The binder, a nanobody, covers a face of bacterial steroid delta-isomerase made up of several strands, their adjoining loops and one side of a helix. This surface mixes nonpolar side chains with acidic and basic ones. All structures and outcomes here come from computer modelling, and none has been measured experimentally.

Target sequence: MPTPTDLAQRQLDAYNSHDLEAFVACYHPEVEIRDFPAGTLRFSGHAAMRERYGPMFAQGTVHAALVGRVEEGAVVMDQEHVTGVGDEPLTAVAIYEVEGELIRRVWFVRPREEPAA

Starting binder: QVQLQESGGGLVQAGGSLRLSCAASGRRLSYYDMGWFRQAPGKEREFVAAITNNGGYTKYVDSVKGRFTISRDNSKNTVYLEMNSLKPEDTAVYYCGAVDAFYGLVDLDGNYDYWGQGTQVTVSS

Computed backbone of the complex, before any changes:
Amino acid sequence: MPTPTDLAQRQLDAYNSHDLEAFVACYHPEVEIRDFPAGTLRFSGHAAMRERYGPMFAQGTVHAALVGRVEEGAVVMDQEHVTGVGDEPLTAVAIYEVEGELIRRVWFVRPREEPAA
Amino acid sequence: QVQLQESGGGLVQAGGSLRLSCAASGRRLSYYDMGWFRQAPGKEREFVAAITNNGGYTKYVDSVKGRFTISRDNSKNTVYLEMNSLKPEDTAVYYCGAVDAFYGLVDLDGNYDYWGQGTQVTVSS
């Protein structure tokens, strides 16, 4: 049985391999993706995941570097630096909640917006 | 916070062309995926077109495929909608929207965090 950390790593490896179906398979069919701390639902489910990540993976440029990881019970928090989405690196903390052998919910902590560079 | 301003709308005869612009200030557009939506009187706002932050992928509603082209010039901090072969049913207020590119390309208005004020497009028959 995979640990929550094993699942977080599995989806990270799939993301970095640009393997859409391997990525989606790590997630519950009714997975919820939310921002943090407001909790706003951004999208849910496998169909939405394929629509959003499919074009991104097809470009073949994205890479998420794991900076730090914390696991507590069924929750894993990954600090990430993401390149290849745009011209400049993006940062996030991903908070994964695992149910059984699948990721059921994700909250993304994103930096507050800065003035244009 | 990014601020968006549409321009380029107007009155045009059926079969004509218009080019809409969405100029951004406050933050670089390269952080955002961008979309165009439209709202006719008495109707819900509907998706028209979207483009990824680097311009690598675009998406269109079926009714505009082959007629409309979304593009972006990040050096000018501007997104465009080139509208050709216009029809009376294209008459609407057109809005540009922006969403953090981190979340991936979206075609739902509920996922866009920033909106312009809109520009009117009227196509006479």

Residues are numbered sequentially along each chain, not by an antibody scheme. Mutations are always in the binder, and target residues are identified as such. Each variant is built on and compared with the working design, the best one so far.

The first variant combines S30H, N54S and D100W. S30 and N54 only graze the target, whereas D100 in CDR3 forms a salt bridge with target R110. The variant ranks worse. H30 hydrogen-bonds to target E88 and W100 lies against target A92, R110 and P111, but the pose shifts and N53 loses its hydrogen bond to the backbone of target V85. The bulky tryptophan may displace existing contacts as it makes its own.

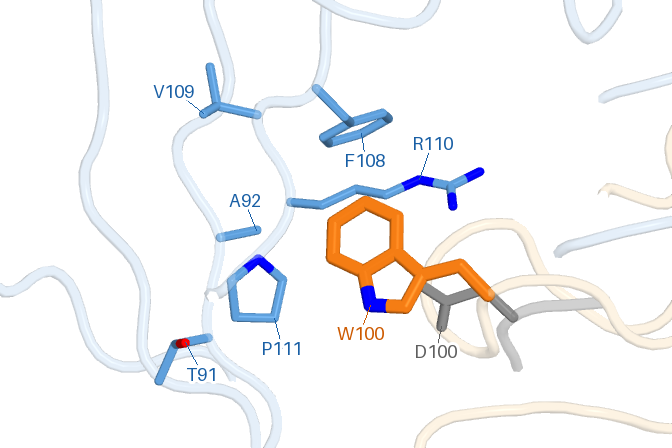
D100W near target A92, R110 and P111, with the old side chain in gray, the new one in orange and target residues in blue. Dashes in these pictures mark polar contacts in a single prediction; the description keeps to bonds found in a majority of the models.

R28T, D100E and V106T alter a marginal contact with target E88, the salt bridge to target R110 and packing against target R52, respectively. The modelled interface deteriorates. The binder shifts, E100 scarcely reaches target R110, and T106 makes little contact. Glutamate keeps the charge of aspartate, so its extra length may not suit the site, although the three mutations cannot be separated.

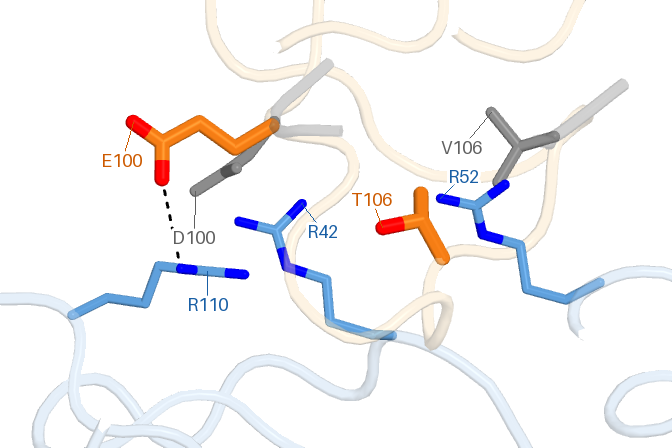
D100E and V106T with target R42, R52 and R110.

V106T appears again, now with T52I and L105F. Binder T52 and L105 lie at the edge of contact with target Q59 and R52, respectively, and V106 rests on the latter. This variant ranks better and becomes the working design. I52 packs against target Q59, while F105 packs against target P55 and makes a backbone-to-backbone hydrogen bond with target R52. T106 still contributes little contact, so fuller nonpolar coverage of the helix is a plausible explanation.

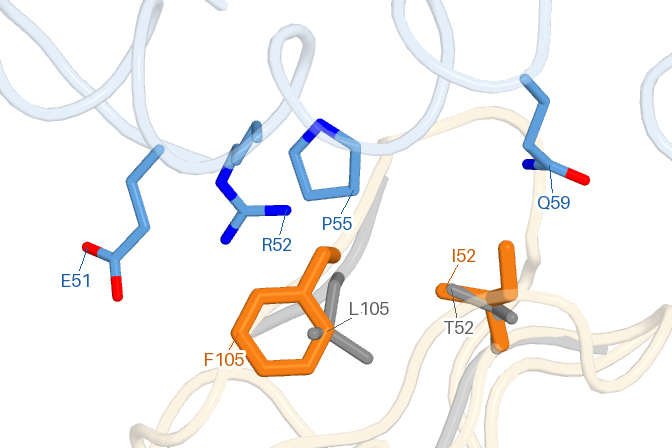
L105F and T52I beside target E51, R52, P55 and Q59.

R27V, D100Y and T106R replace the residues that form salt bridges with target E113 and R110, along with a threonine that skims target R52. By the model, the variant is far less likely to bind. It cannot be placed reliably on the target. Two charge pairs are removed and an arginine is introduced near a target arginine, any of which could contribute.

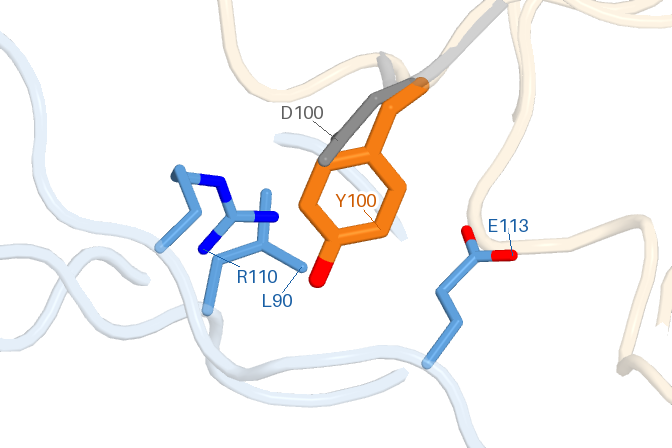
D100Y overlaid on the working design's pose, with target L90, R110 and E113.

Y31V and N111G both shorten side chains. Y31 hydrogen-bonds to target E88 and packs on target L90, and N111 hydrogen-bonds to target R52 and the backbone of target R42. The modelled interface improves, and both mutations are carried forward. V31 makes little contact, and G111 bonds to target R42 through its backbone. The binder settles into a shifted pose in which R27 exchanges target E113 for E88, S30 bonds to target D87 and Y57 bonds to target E51. The smaller residues probably help by allowing this rearrangement.

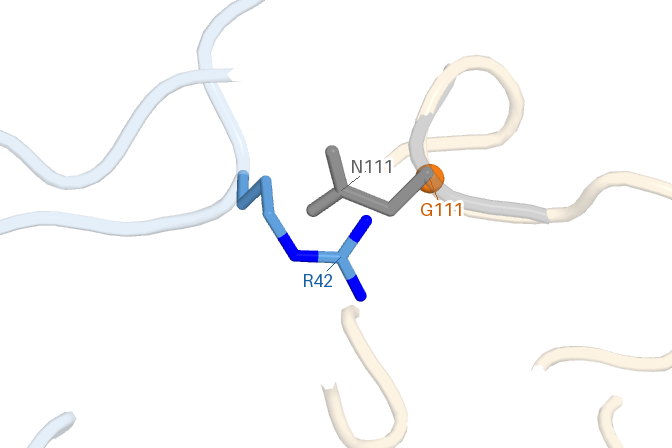
N111G beside target R42, with the earlier binder overlaid on the variant's pose.

R27K and Y103L change the arginine now paired with target E88 and the tyrosine that lies on target F108 and R110. The result ranks far worse. K27 finds no stable partner, and L103 keeps only the contact with target F108. Lysine may lack the reach and bonding geometry of arginine, and leucine offers less flat surface than an aromatic ring.

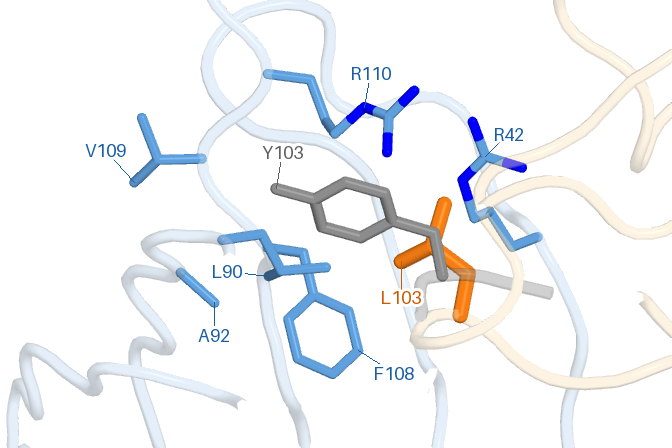
Y103L with target R42, L90, A92, F108 and R110.

T106F, D107G and D113P all fall in CDR3. T106 now hydrogen-bonds to the backbone of target R42, D107 brushes target R52, and D113 forms a salt bridge with target R110. The modelled interface deteriorates sharply. F106 packs against target R52, but P113 has no lasting contact, and the shifted pose gives up the links to target E88, D87 and E51 gained earlier. Adding a glycine and a proline may also change the shape of the loop.

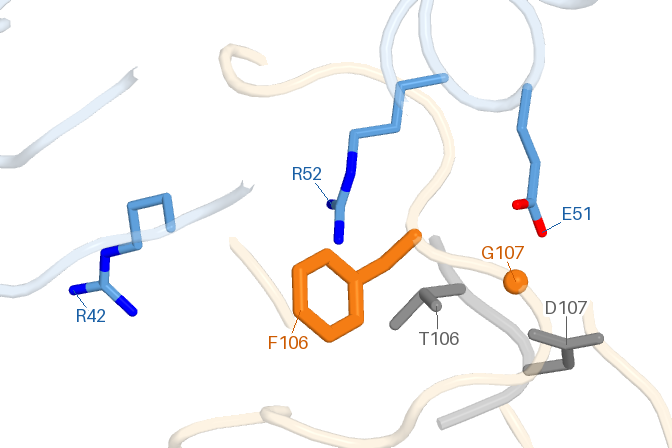
T106F and D107G near target R42, E51 and R52, with the earlier binder overlaid on the variant's pose.

The next variant carries D100R, F102S and D107T. Both aspartates have only slight contact, but F102 sits on a hydrophobic patch formed by target V82, V85, L90, A92 and F108. Predicted binding becomes far less likely, and the model finds no dependable pose. A small polar serine would leave this patch uncovered, and R100 may add repulsion from target R110.

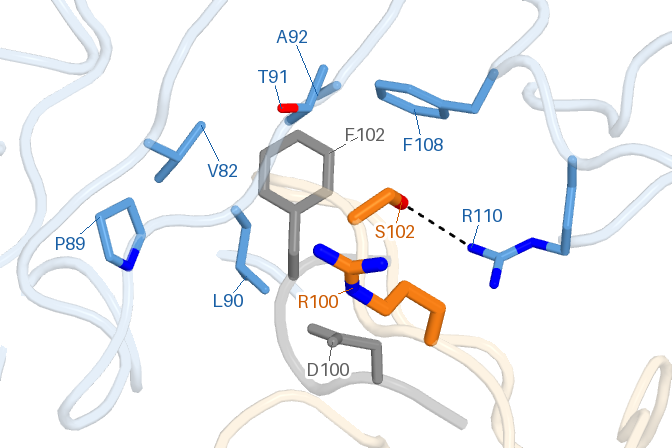
F102S and D100R with target V82, L90, A92, F108 and R110.

Y57R and L108F are tested together. Y57 in CDR2 hydrogen-bonds to target E51 and packs on it and on target P55, while L108 contacts target L41. The pair ranks far worse. R57 hardly engages target E51 despite the complementary charge, F108 of the binder has no consistent contact, and K59 loses its salt bridge to target E51. The helix seems to suit a ring with a hydroxyl better than a flexible cation.

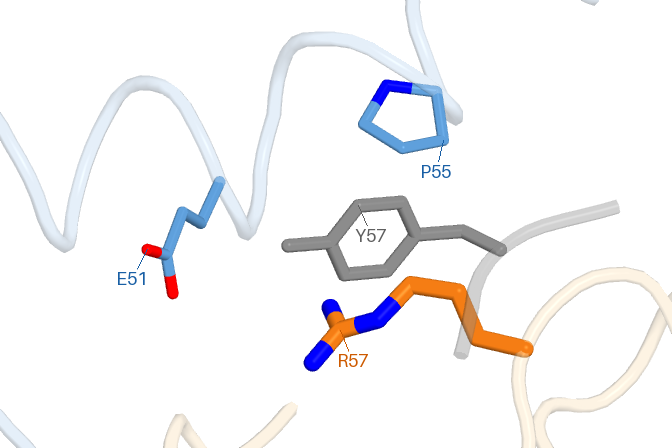
Y57R beside target E51 and P55.

Y57G removes the same tyrosine side chain from target E51 and P55, and Y114E changes a residue with no regular target contact. The model rates this variant much less likely to bind and gives it no reliable placement. Loss of the ring on the helix is the simpler explanation, though an indirect effect of E114 on CDR3 is possible.

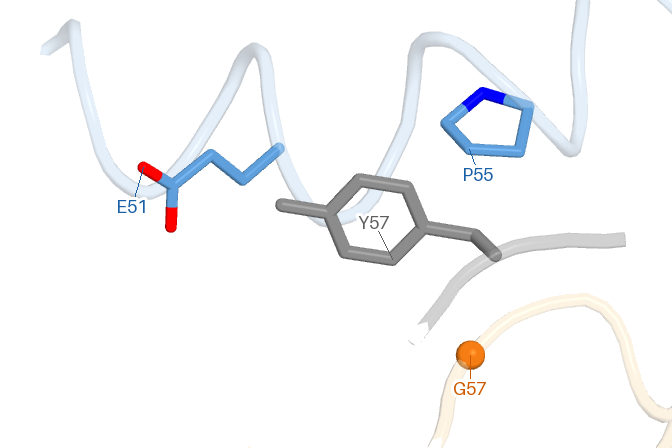
Y57G beside target E51 and P55.

F102I and F105L exchange aromatic side chains for aliphatic ones, the second restoring the starting residue. F102 covers the hydrophobic patch, and F105 packs on target E51 and R52, bonding to the latter through its backbone. The variant ranks better and replaces the working design. I102 retains target V82, L90 and A92, and L105 retains both kinds of contact with target R52. The pose shifts, bringing V31 onto target G86 and L90 and S30 to the backbone of target D87, while K59 loses its salt bridge. Smaller hydrophobic residues may let CDR1 sit closer.

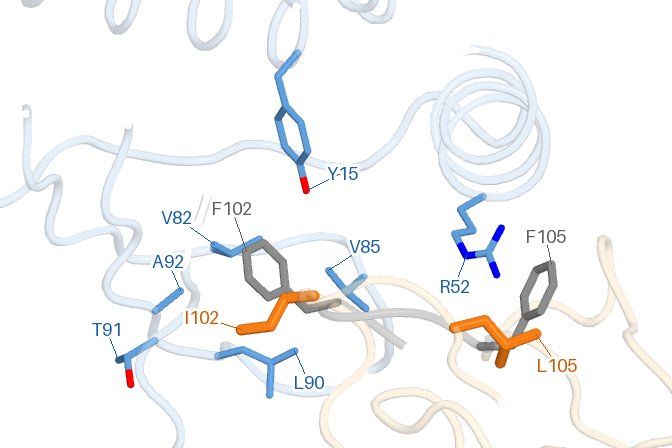
F102I and F105L with target R52, V82, V85, L90 and A92.

G56E and G104R put charged side chains on two glycines. G56 is just in reach of target P55, and the backbone of G104 hydrogen-bonds to target R42. The modelled interface deteriorates markedly. Neither new residue makes substantial contact, and as the binder shifts, I52 and N54 lose their hold on target P55 and N54 its bond to target Q59. An arginine is probably poorly accommodated near target R42 and R52.

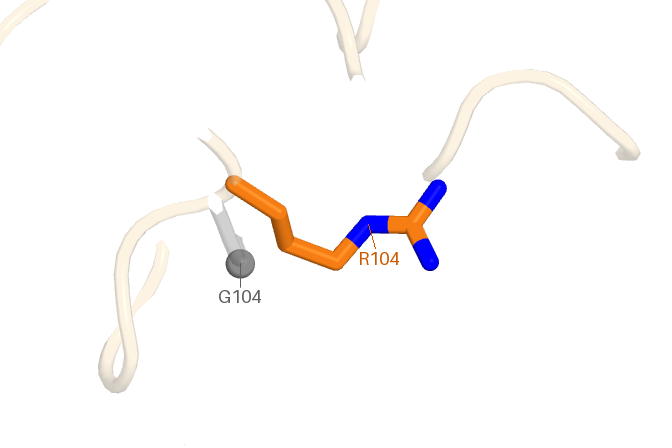
G104R with the earlier binder overlaid on the variant's pose and no target residue near enough to be drawn.

G56E is next combined with Y112W and Y114F. G56 and Y112 lightly touch target P55 and R110, respectively, and Y114 has no settled partner. This combination ranks far worse. The new side chains add almost no contact, and the hydrogen bonds from N54 to the backbone of target P55 and from the Y103 backbone to target R42 disappear. Both G56E variants lose that N54 bond, suggesting that glycine helps shape the CDR2 turn.

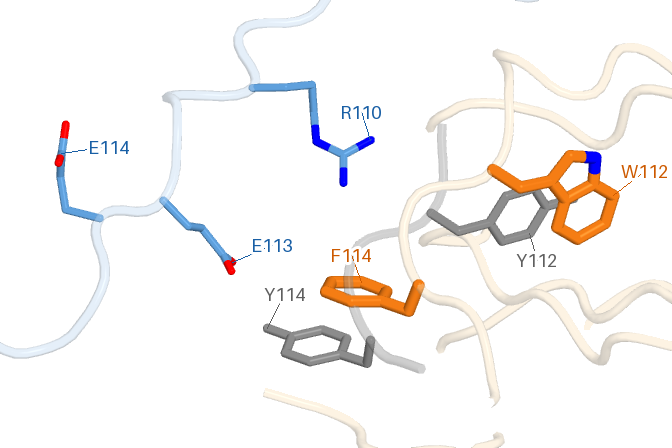
Y112W and Y114F near target R110, E113 and E114.

R27V, Y103E and L105K change the partner of target E88, the tyrosine against target R42, F108 and R110, and the leucine on target R52. Binding is far less likely, by the model. The binder adopts a different pose, with V27 disengaged, E103 paired with target R52 and K105 bonded to the backbone of target T91. These polar contacts apparently do not make up for the lost packing and the lost R27 salt bridge.

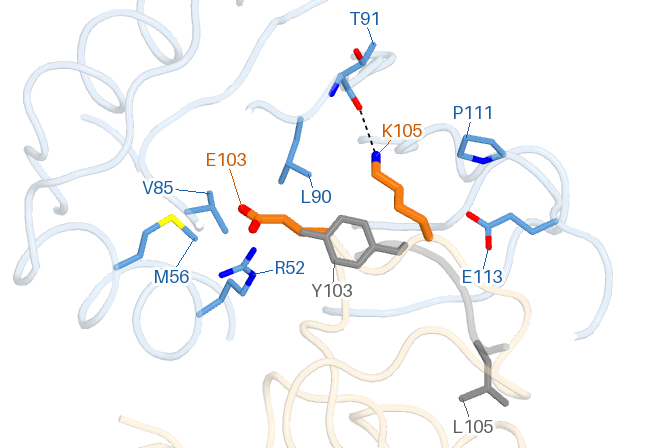
Y103E and L105K with target R52, V85, L90 and T91, the earlier binder overlaid on the variant's pose.

N54G, Y57S and G110F affect two loops. N54 hydrogen-bonds to target Q59 and the backbone of target P55, Y57 engages target E51 and R52, and the backbone of G110 bonds to target R110. The variant ranks far worse, and its position on the target is unresolved. The CDR2 mutations strip side chains from the helix, and phenylalanine may crowd a close backbone approach in CDR3.

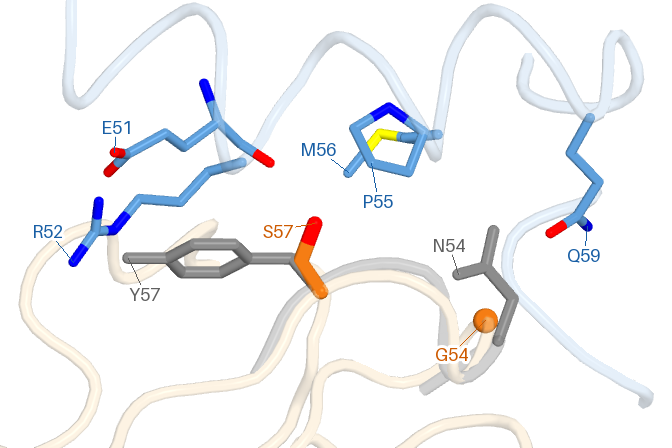
Y57S and N54G overlaid on the working design's pose, with target E51, R52, P55 and Q59.

N54S and Y57R address the same helix-facing pair, bonded to target P55, Q59 and E51, and leave CDR3 unchanged. The modelled interface deteriorates greatly. In a shifted pose, S54 loses steady contact and R57 sits close to the like-charged target R52. Serine is probably too short to replace asparagine here, and the result fits the other substitutions of Y57.

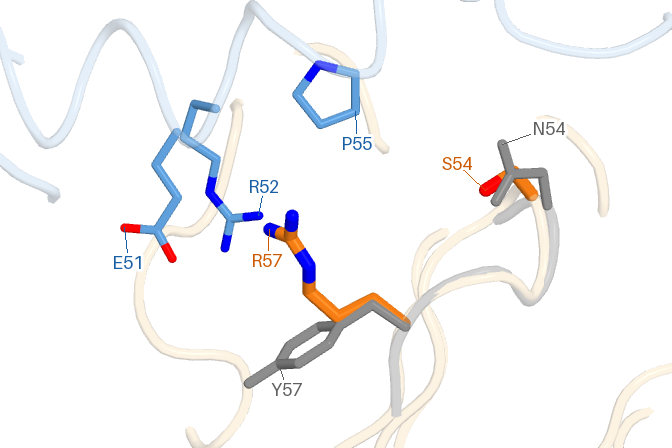
Y57R and N54S near target E51, R52 and P55, with the earlier binder overlaid on the variant's pose.

G56D, D100E and G111S alter the glycine near target P55, an aspartate now packed on target L90, and a glycine whose backbone bonds to target R110. The model finds binding much less likely. D56 has no stable contact, and E100 and S111 only skirt the target. N54 again loses its bond to target P55, as with the other acidic replacement of G56, and Y57 loses its bond to target E51. These additions may disturb loops that fit closely.

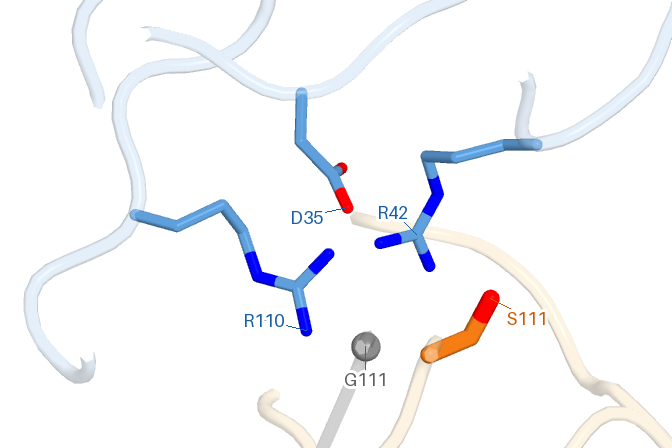
G111S beside target D35, R42 and R110.

L105W, Y112W and D113W introduce tryptophans in place of the leucine on target R52, a tyrosine that grazes target R110, and the aspartate paired with that arginine. The variant ranks worse. W105 keeps the contacts with target R52 and adds target E51, W112 makes no steady contact, and W113 bonds to target D35 and R110 and packs on both and on target P111. The lost salt bridge and the loss of the N54 bond to target P55 may outweigh this added surface.

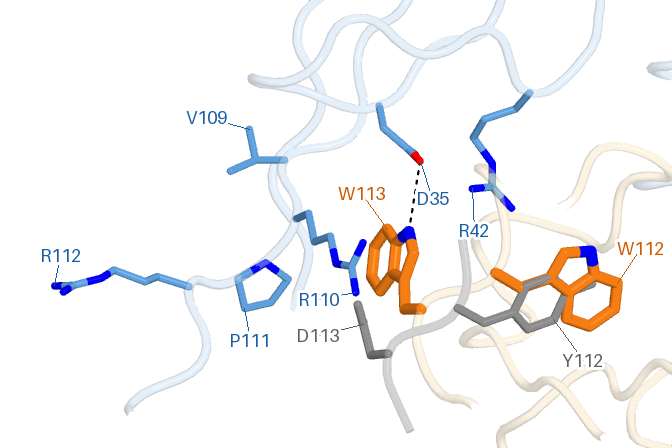
D113W and Y112W with target D35, R42, R110 and P111.

The best design overall is the one obtained with F102I and F105L. It differs from the starting binder by Y31V, T52I, F102I, V106T and N111G, ranks far better, and has a confidently predicted interface.

Final binder: QVQLQESGGGLVQAGGSLRLSCAASGRRLSVYDMGWFRQAPGKEREFVAAIINNGGYTKYVDSVKGRFTISRDNSKNTVYLEMNSLKPEDTAVYYCGAVDAIYGLTDLDGGYDYWGQGTQVTVSS

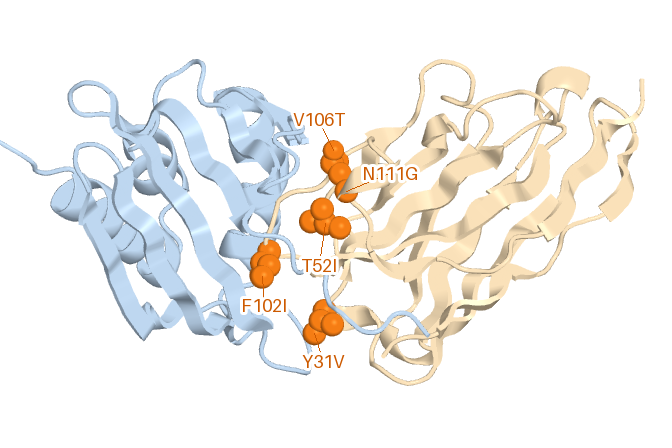
The final complex, with the target in pale blue, the binder in pale orange and side chains that differ from the start as orange spheres.

The predictions favor a binder that covers target V82, L90 and A92 with a hydrophobic residue at position 102, where isoleucine suffices, and lays an aromatic Y103 against target R42, F108 and R110. On the helix they favor nonpolar I52 and L105 against target P55 and R52, the amide of N54 bonded to target P55 and Q59, and the ring and hydroxyl of Y57 at target E51. The acidic loop containing target D87 and E88 is matched by the hydroxyl of S30, the charge of R27 and a compact V31. Target R42 and R110 are held by backbone hydrogen bonds from Y103, G104, G110 and G111, supported by the T106 hydroxyl and the D113 salt bridge.

The modelled results argue against acidic residues at position 56, side chains on the CDR3 glycines, cations near the target's arginines, and replacement of R27, Y57, D100 or Y103. They also give no support to adding bulk simply to gain contacts. Because every variant carries several mutations, these preferences are inferences from combinations, and they are firmest where different substitutions agree, as at Y57.